# Fitting a minibinder to a helix and a strand edge

A tyrosine sits near one end of a helix in an unannotated protein from *Nakamurella antarctica*, offering a binder both an aromatic ring to lean on and a hydroxyl for hydrogen bonding. That protein, possibly just one domain of it, is the target of this 70-residue minibinder. Every structure and binding effect described here is computed rather than measured.

Target sequence: MAGTWDGAKAGTLFEQALTAVGGKVDAVLAPNDNNAANIITILDKNGLKVPVSGQDASPAGLQNVLLGKQTTTVWKPYTLIATAASDLAIALLNGETPTADKALADGTPYIAVTPNSVGQAQVKDVVAAGDASYDEVCTAAVKAACDEFGVTA

Starting binder: MEILVSLNKKGYVQIVMRYNEEISNPLLSVLVKPSATEEKIRRFFKKKTPEVLHRYDREGPTPPDEVVLN

Predicted complex (target, then binder):
């Protein structure tokens, strides 16, 4: 029941949908972490504790995951993907063998990078990779959760 | 996400980013000329990669960005 909305509109549309199904929901799949945050507010307002997923691994989404308010987000490791693409191009321009360990049927080399589901235990990996800022995630209100789940600068 | 690389006869390097084998339409296709410096190549992919991935997450499959980097 989620679409591409701004956060405030997502909360309103979710509340309408929740009323239409008589308050019966087992889980929520939000299209992004911003929508997830607003849906979590509505679930709390209605006394519902159900799994909520999001996407983007935004600082707010990572905070919600650490605090147990959001079950997961999805992280595409942008820095790793960008570095891999750059390294491949530079290696070939220099006449070097690409570091790709896979090939298509026609022999075209490639690298596969898989998006990751991020729960509480994986938030540290997003920060360590440089795809989220420690200072933006581990604010004063979230610092204890960061310490619990091993998120360091 | 799959990052495909090839070298053409002129010495240009093509980088193609696509979702996977089943959704093979590219998100980004970059032709890198030998004149491009390492600094320019790294700066380009650092900026462009999140742009195309965020666009795909919001809008789904769209025509790819096609870029010549020189």
């Amino acid at each position: 029941m989620a679409g591409t909305w701004d956060g405030a509109k997502a909360g309103t549309l979710f509340e309408q949908a929740l009323t239409a199904v008589g308050g019966k929901v087992d889980a929520v799949l939000a299209p992004n972490d911003n929508n997830a945050a607003n849906i979590i507010t509505i679930l709390d307002k209605n006394g519902l504790k159900v799994p909520v997923s999001g996407q983007d691994a935004s600082p707010a989404g990572l905070q919600n995951v650490l605090l147990g308010k959001q079950t997961t987000t999805v992280w595409k490791p942008y820095t790793l993907i960008a570095t891999a693409a750059s390294d491949l191009a530079i290696a070939l321009l220099n006449g070097e063998t690409p570091t790709a360990d896979k090939a298509l049927a026609d022999g075209t080399p490639y690298i596969a990078v898989t998006p990751n589901s991020v729960g509480q235990a994986q938030v540290k990996d997003v920060v360590a990779a440089g795809d989220a800022s420690y200072d933006e995630v581990c604010t004063a209100a979230v610092k204890a959760a960061c310490d619990e789940f091993g998120v360091t600068a | 996400m799959e990052i495909l690389v090839s070298l053409n006869k002129k010495g240009y390097v093509q980088i193609v980013m696509r979702y996977n084998e089943e959704i093979s339409n590219p998100l980004l296709s970059v032709l890198v000329k030998p004149s491009a410096t390492e600094e320019k190549i790294r700066r380009f992919f650092k900026k462009k990669t999140p742009e195309v991935l965020h666009r795909y997450d919001r809008e789904g499959p769209t025509p790819p960005d096609e870029v010549v980097l020189n």

The tyrosine is Y78, and the target helix continues through I81, A85, L88, A89 and L92, a largely hydrophobic face. The binder covers it with strands and a helix of its own. Its first strand also forms backbone hydrogen bonds with a target strand at P109, I111 and V113.

Each candidate carries substitutions in the binder and is compared with the running best, initially the starting design.

## R to M at position 42

With R to M at position 42, is predicted binding tightened or loosened? Seemingly neither. Methionine gives up the salt bridge to target D87 but still rests on I90, suggesting that the charge pair is dispensable. The starting design stays.

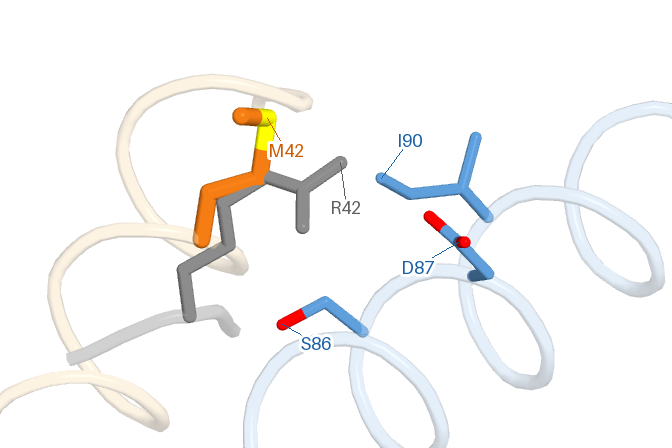
R to M at position 42, with the old side chain gray, the new one orange, and target S86, D87 and I90 blue. These views use one predicted model apiece and draw its polar contacts as dashes; the description keeps to bonds found in a majority of the models.

## M to I at position 1

Should we expect M to I at position 1 to leave binding intact, or change it? The prediction is a change for the worse. Isoleucine keeps both the contact with target I81 and the backbone hydrogen bond to V113, so the contacts do not explain the loss.

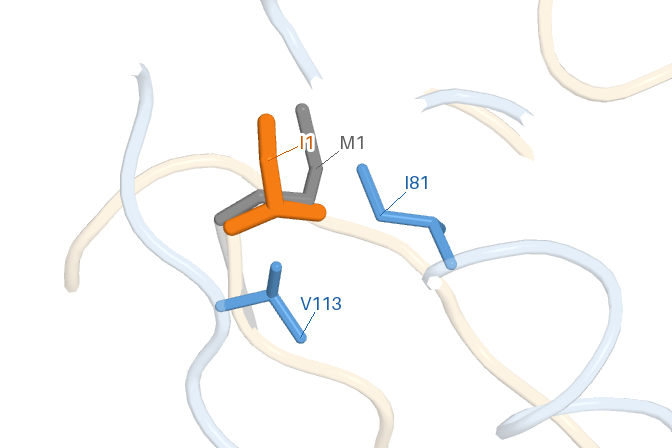
M to I at position 1, beside target I81 and V113.

## R to Y at position 42

Does modelled binding get worse or better with R to Y at position 42? Most likely neither. Tyrosine lies against target S86, D87 and I90, replacing the salt bridge to D87 with a hydrogen bond. The broader contact brings no evident advantage, and arginine stays.

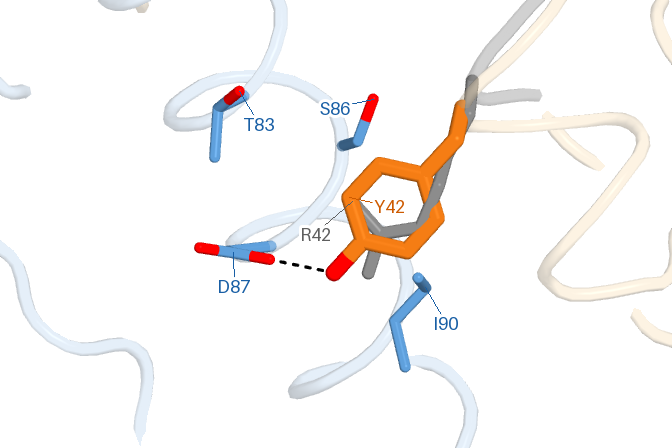
R to Y at position 42, near target S86, D87 and I90.

## E to K at position 2, V to F at 13, E to I at 38 and P to M at 50

Is this candidate predicted to bind less well than the running best? No, about as well. Binder F13 and I38 keep their predecessors' partners, K2 adds target L104, and M50 moves from target Y78 to A82. Meanwhile, binder I3 loses its packing against the target helix. Gains and losses may cancel, and nothing is carried forward.

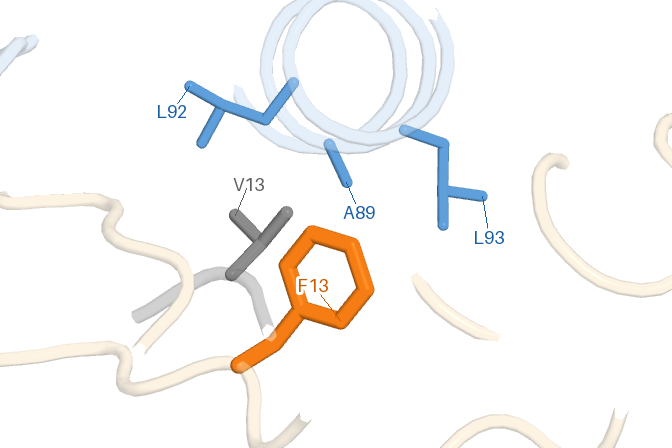
V to F at position 13, with target A89, L92 and L93.

## L to Y at position 4, V to H at 5, M to Y at 17 and P to W at 34

Would these substitutions make a stronger or weaker predicted binder? Neither; it seems equivalent. The larger side chains keep the old packing partners, with binder H5 also reaching target P98 and binder Y17 reaching A85. Position 5 loses its backbone hydrogen bond to target P109, however. The set appears tolerated but is not kept.

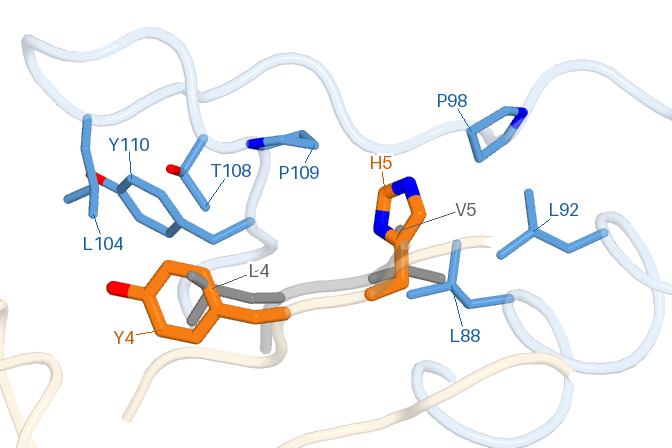
V to H at position 5 and L to Y at 4, among target L88, L92, P98, L104, P109 and Y110.

## I to Y at position 3

In which direction does I to Y at position 3 push computed binding? Downward. Tyrosine retains the backbone hydrogen bond to target I111 but loses L88, while binder M17 comes away from target I81. The ring is probably an awkward fit where the binder strand meets the target helix.

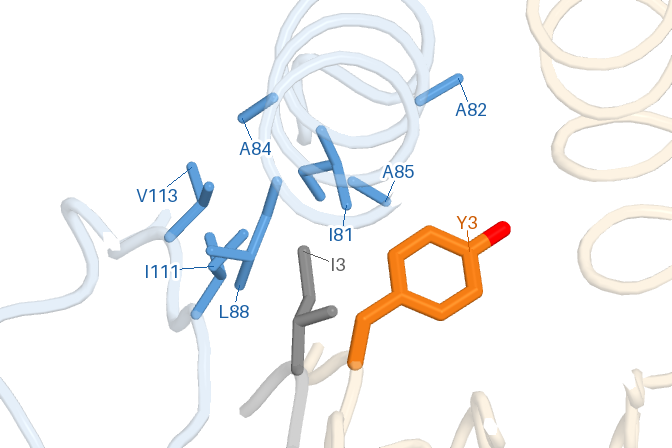
I to Y at position 3, with target I81, A85, L88 and I111.

## E to Q at position 2, K to N at 33 and E to R at 38

Do these substitutions tighten or loosen predicted binding? Neither, by the look of it. Binder Q2 still lies on target Y110, N33 only grazes target L93, and R38 keeps target I90 despite the charge reversal. These charges seem to matter little, and the running best stands.

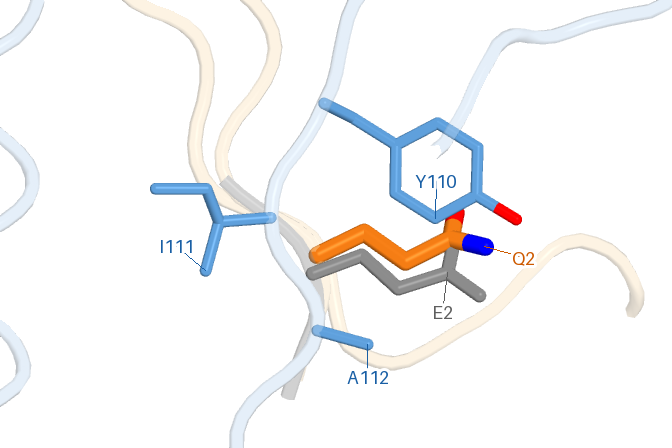
E to Q at position 2, beside target Y110, I111 and A112.

## E to Q at position 2, S to D at 29 and P to K at 50

Should we expect this combination to change binding? It is predicted to leave it intact. Binder Q2 keeps target Y110, and position 29 has no lasting contact before or after. K50 retains the packing against target Y78 and adds a hydrogen bond to it, but the candidate does not displace the starting design.

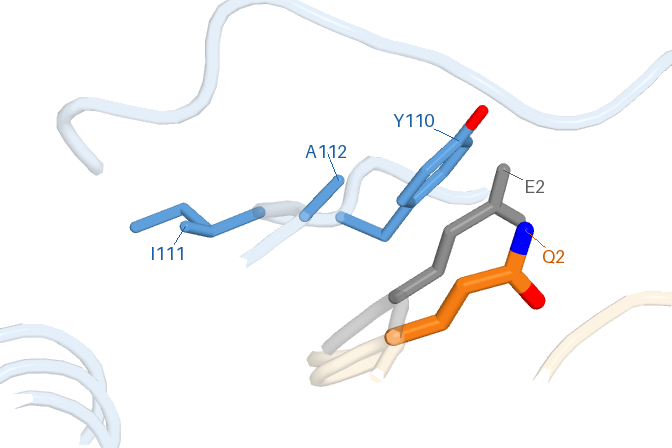
E to Q at position 2, with target Y110, I111 and A112.

## V to K at position 5

Does predicted binding get worse or better with V to K at position 5? Worse, most likely. Valine nestles among target L88, L92 and P109 and bonds to the P109 backbone. Lysine finds no stable contact, and the binder docks differently. A likely reason is the cost of burying a charge in this hydrophobic patch.

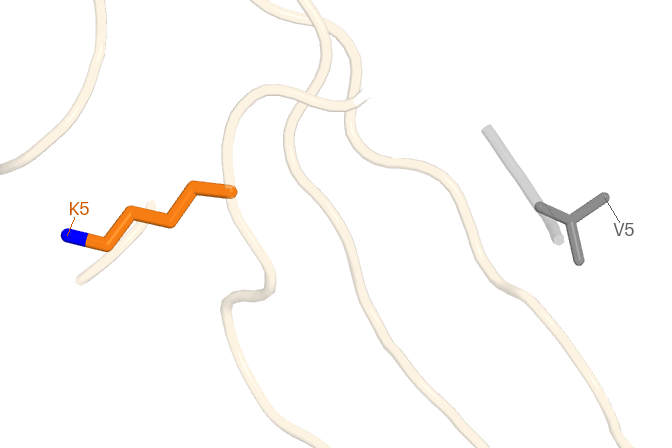
V to K at position 5, with the old binder laid onto the new pose and no target residue close enough to draw.

## V to L at position 5, V to L at 32, E to M at 38 and I to E at 41

Is this candidate predicted to bind less well than the running best? Yes, far less well. No reliable bound arrangement emerges, so the new contacts are unknown. Binder I41 normally covers target S86 and I90, and a glutamate there, near acidic D87, is a plausible culprit. Crowding at position 5 is another, but neither is tested alone.

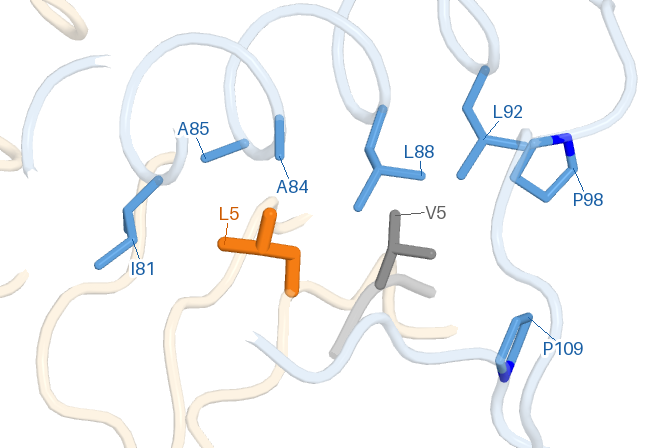
V to L at position 5, laid onto the earlier pose near target L88, L92, P98 and P109.

## E to Q at position 2

Would E to Q at position 2 alone make a stronger or weaker binder? Neither; the prediction seems equivalent. Contact with target Y110 survives, suggesting that it needs no negative charge. Binder H54 loses its hydrogen bond to target Y78 at no apparent cost. The starting design remains the running best.

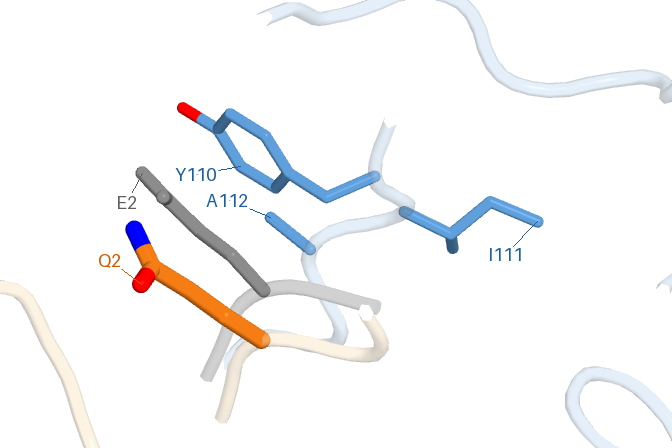
E to Q at position 2, next to target Y110, I111 and A112.

## I to V at position 3, P to K at 50, L to V at 53 and R to S at 58

Which way do these substitutions push predicted binding? Upward, and this becomes the running best. Binder V3 lets go of target I81 but keeps A85, L88 and the backbone bond to I111. Binder K50 and V53 both rest on target Y78, while V53 and the unchanged Y19 now reach target K76. Binder S58 just brushes target N32. A better fit around K76 may help, though no single substitution can take the credit.

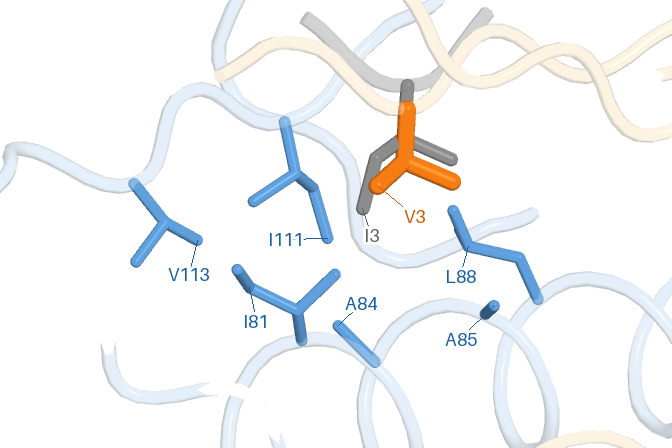
I to V at position 3, with target I81, A85, L88 and I111.

## M to I at position 17

With M to I at position 17, is modelled binding tightened or loosened? Tightened, by the look of it, and the substitution is carried forward. Both side chains touch target I81, and binder M1 now also reaches target K76. The stiffer, branched isoleucine may hold this hydrophobic cluster in better order.

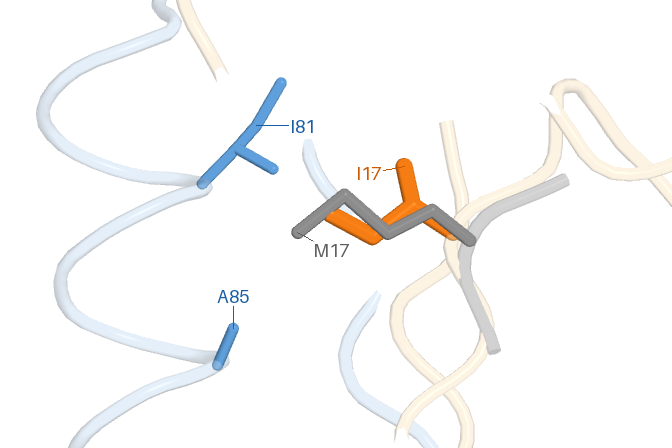
M to I at position 17, beside target I81 and A85.

## I to F at position 15, K to L at 50 and S to Y at 58

Should we expect this set to leave binding intact, or change it? It changes predicted binding for the worse. Binder position 15 trades target A89 for I81 and A85, L50 stays on target Y78, and Y58 loses the hydrogen bond to target N32 that serine makes in the running best. The binder shifts, with V3 replacing M1 as the backbone partner of target V113. Added bulk may be pushing the strands out of register.

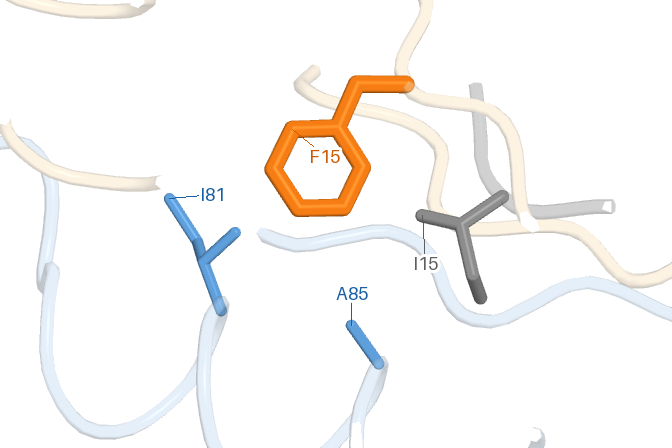
I to F at position 15, with the old binder laid onto the new pose beside target I81 and A85.

## Y to E at position 19, N to E at 25 and V to I at 53

Does computed binding get worse or better with this trio? Better, most likely, making it the new running best. Binder I53 spans target K76 and Y78, whereas valine in the previous running best reaches only K76. E19 merely skims target K76, and position 25 still has no regular partner. Fuller packing or added negative charge could contribute, but their effects cannot be separated.

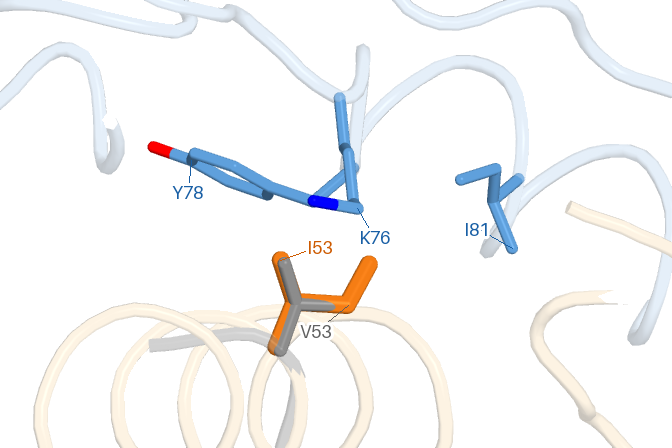
V to I at position 53, with target K76, Y78 and I81.

## V to I at position 3, S to G at 35 and D to E at 57

Does this candidate bind less well than the running best? Yes, according to the prediction. Binder I3 regains target I81, and E57 keeps the salt bridge to target K76 while adding a hydrogen bond to N32. G35, like the serine it replaces, has no lasting contact. Elsewhere, binder S58 loses target N32 and P34 loses target L93. These mixed changes offer no clear explanation.

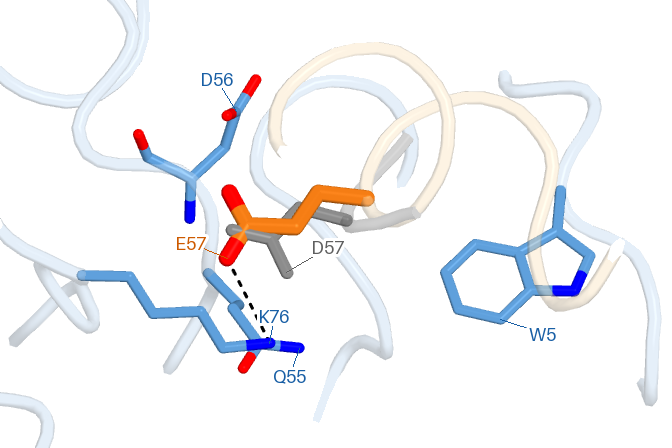
D to E at position 57, among target W5, Q55, D56 and K76.

## M to L at position 1

Would M to L at position 1 make a stronger or weaker predicted binder? Much weaker, it seems. Leucine leaves target K76, I81 and V113 for P115. The binder slides, and its V3 takes over the backbone bond to V113 while losing target A85 and L88. Methionine's flexible, unbranched chain may fit here in a way that neither leucine nor isoleucine can match.

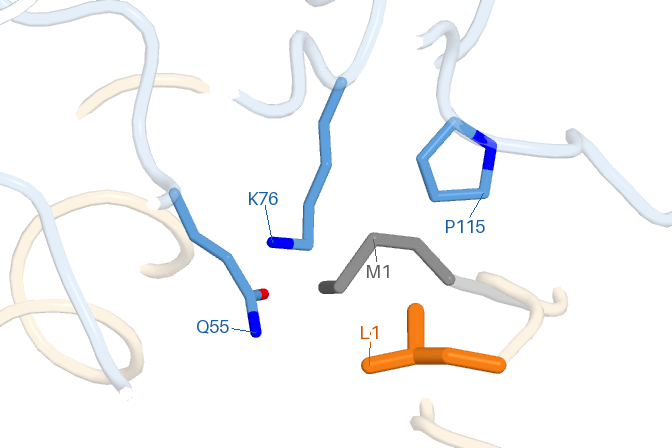
M to L at position 1, with the old binder laid onto the new pose near target Q55, K76 and P115.

## H to R at position 54

In which direction does H to R at position 54 push predicted binding? Downward. In the running best, histidine forms a hydrogen bond with target D56. Arginine instead bonds to the backbone of target D131, suggesting that its longer reach is a poor match for D56 despite the complementary charge.

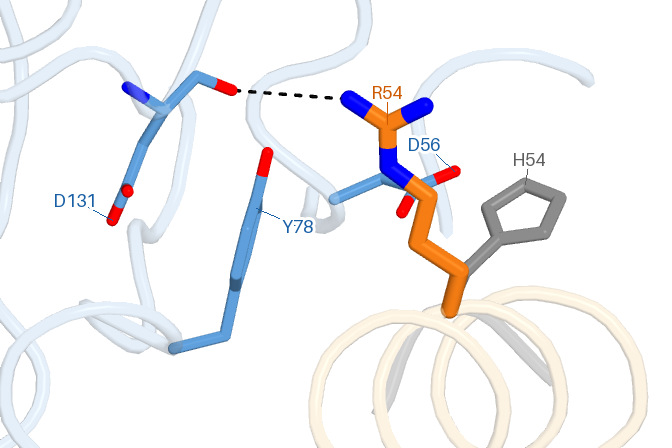
H to R at position 54, with target D56, Y78 and D131.

## E to L at position 2, V to W at 3, V to F at 5 and K to I at 50

With these substitutions, is modelled binding tightened or loosened? Greatly loosened, by the look of it. Binder W3 and F5 abandon the target helix and lose their backbone bonds to I111 and P109, touching only the target strand. L2 slips off target Y110, while I50 keeps target Y78. The large rings probably do not fit where the valines sit, although neither is tested alone.

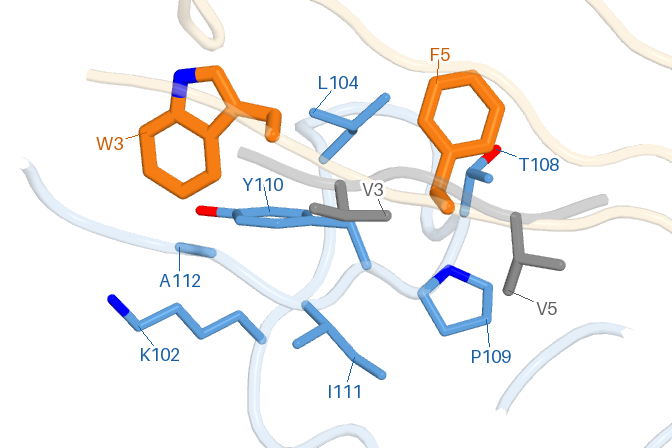
V to F at position 5 and V to W at 3, near target P109, Y110, I111 and A112.

## What this target wants from a binder

The overall best is the candidate that adds Y to E at position 19, N to E at 25 and V to I at 53. It also inherits V3, I17, K50 and S58. It is predicted to bind far better than the starting design, with a confidently modelled interface.

Final binder: MEVLVSLNKKGYVQIVIRENEEISEPLLSVLVKPSATEEKIRRFFKKKTKEVIHRYDSEGPTPPDEVVLN

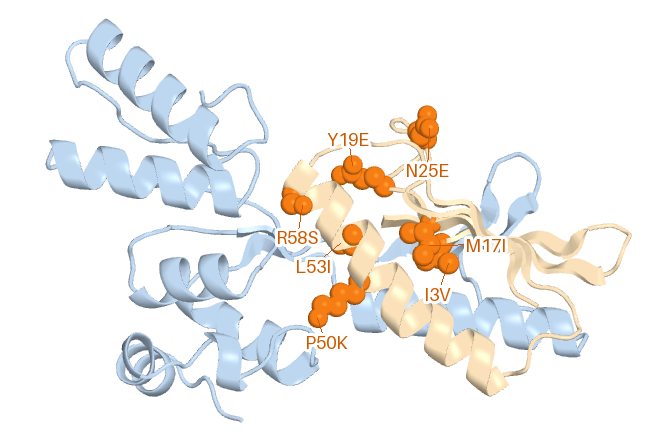
The final complex, with the target pale blue, the binder pale orange, and side chains that differ from the start as orange spheres.

The predictions favor a binder strand held in register, with M1, V3 and V5 bonded to the backbone of target V113, I111 and P109. Position 1 prefers methionine to either branched replacement. Compact hydrophobic side chains suit positions 3 and 5, although histidine at 5 is tolerated in one combination.

Along the target helix, they favor hydrophobic cover from binder V13, I15, I17, I41 and F45, with isoleucine at 17 the only improvement shown in isolation. The best design also lays I53 across target K76 and Y78, pairs D57 with target K76, and places H54 within hydrogen-bonding reach of target D56. Binder positions 2, 38 and 42 appear permissive about charge.

The predictions argue against aromatic bulk at position 3, lysine at 5 and arginine at 54, and less certainly against a large ring at 15 or an acid at 41. Extra contacts alone are a poor guide here: the favored side chains cover the target helix while leaving the strand pairing undisturbed.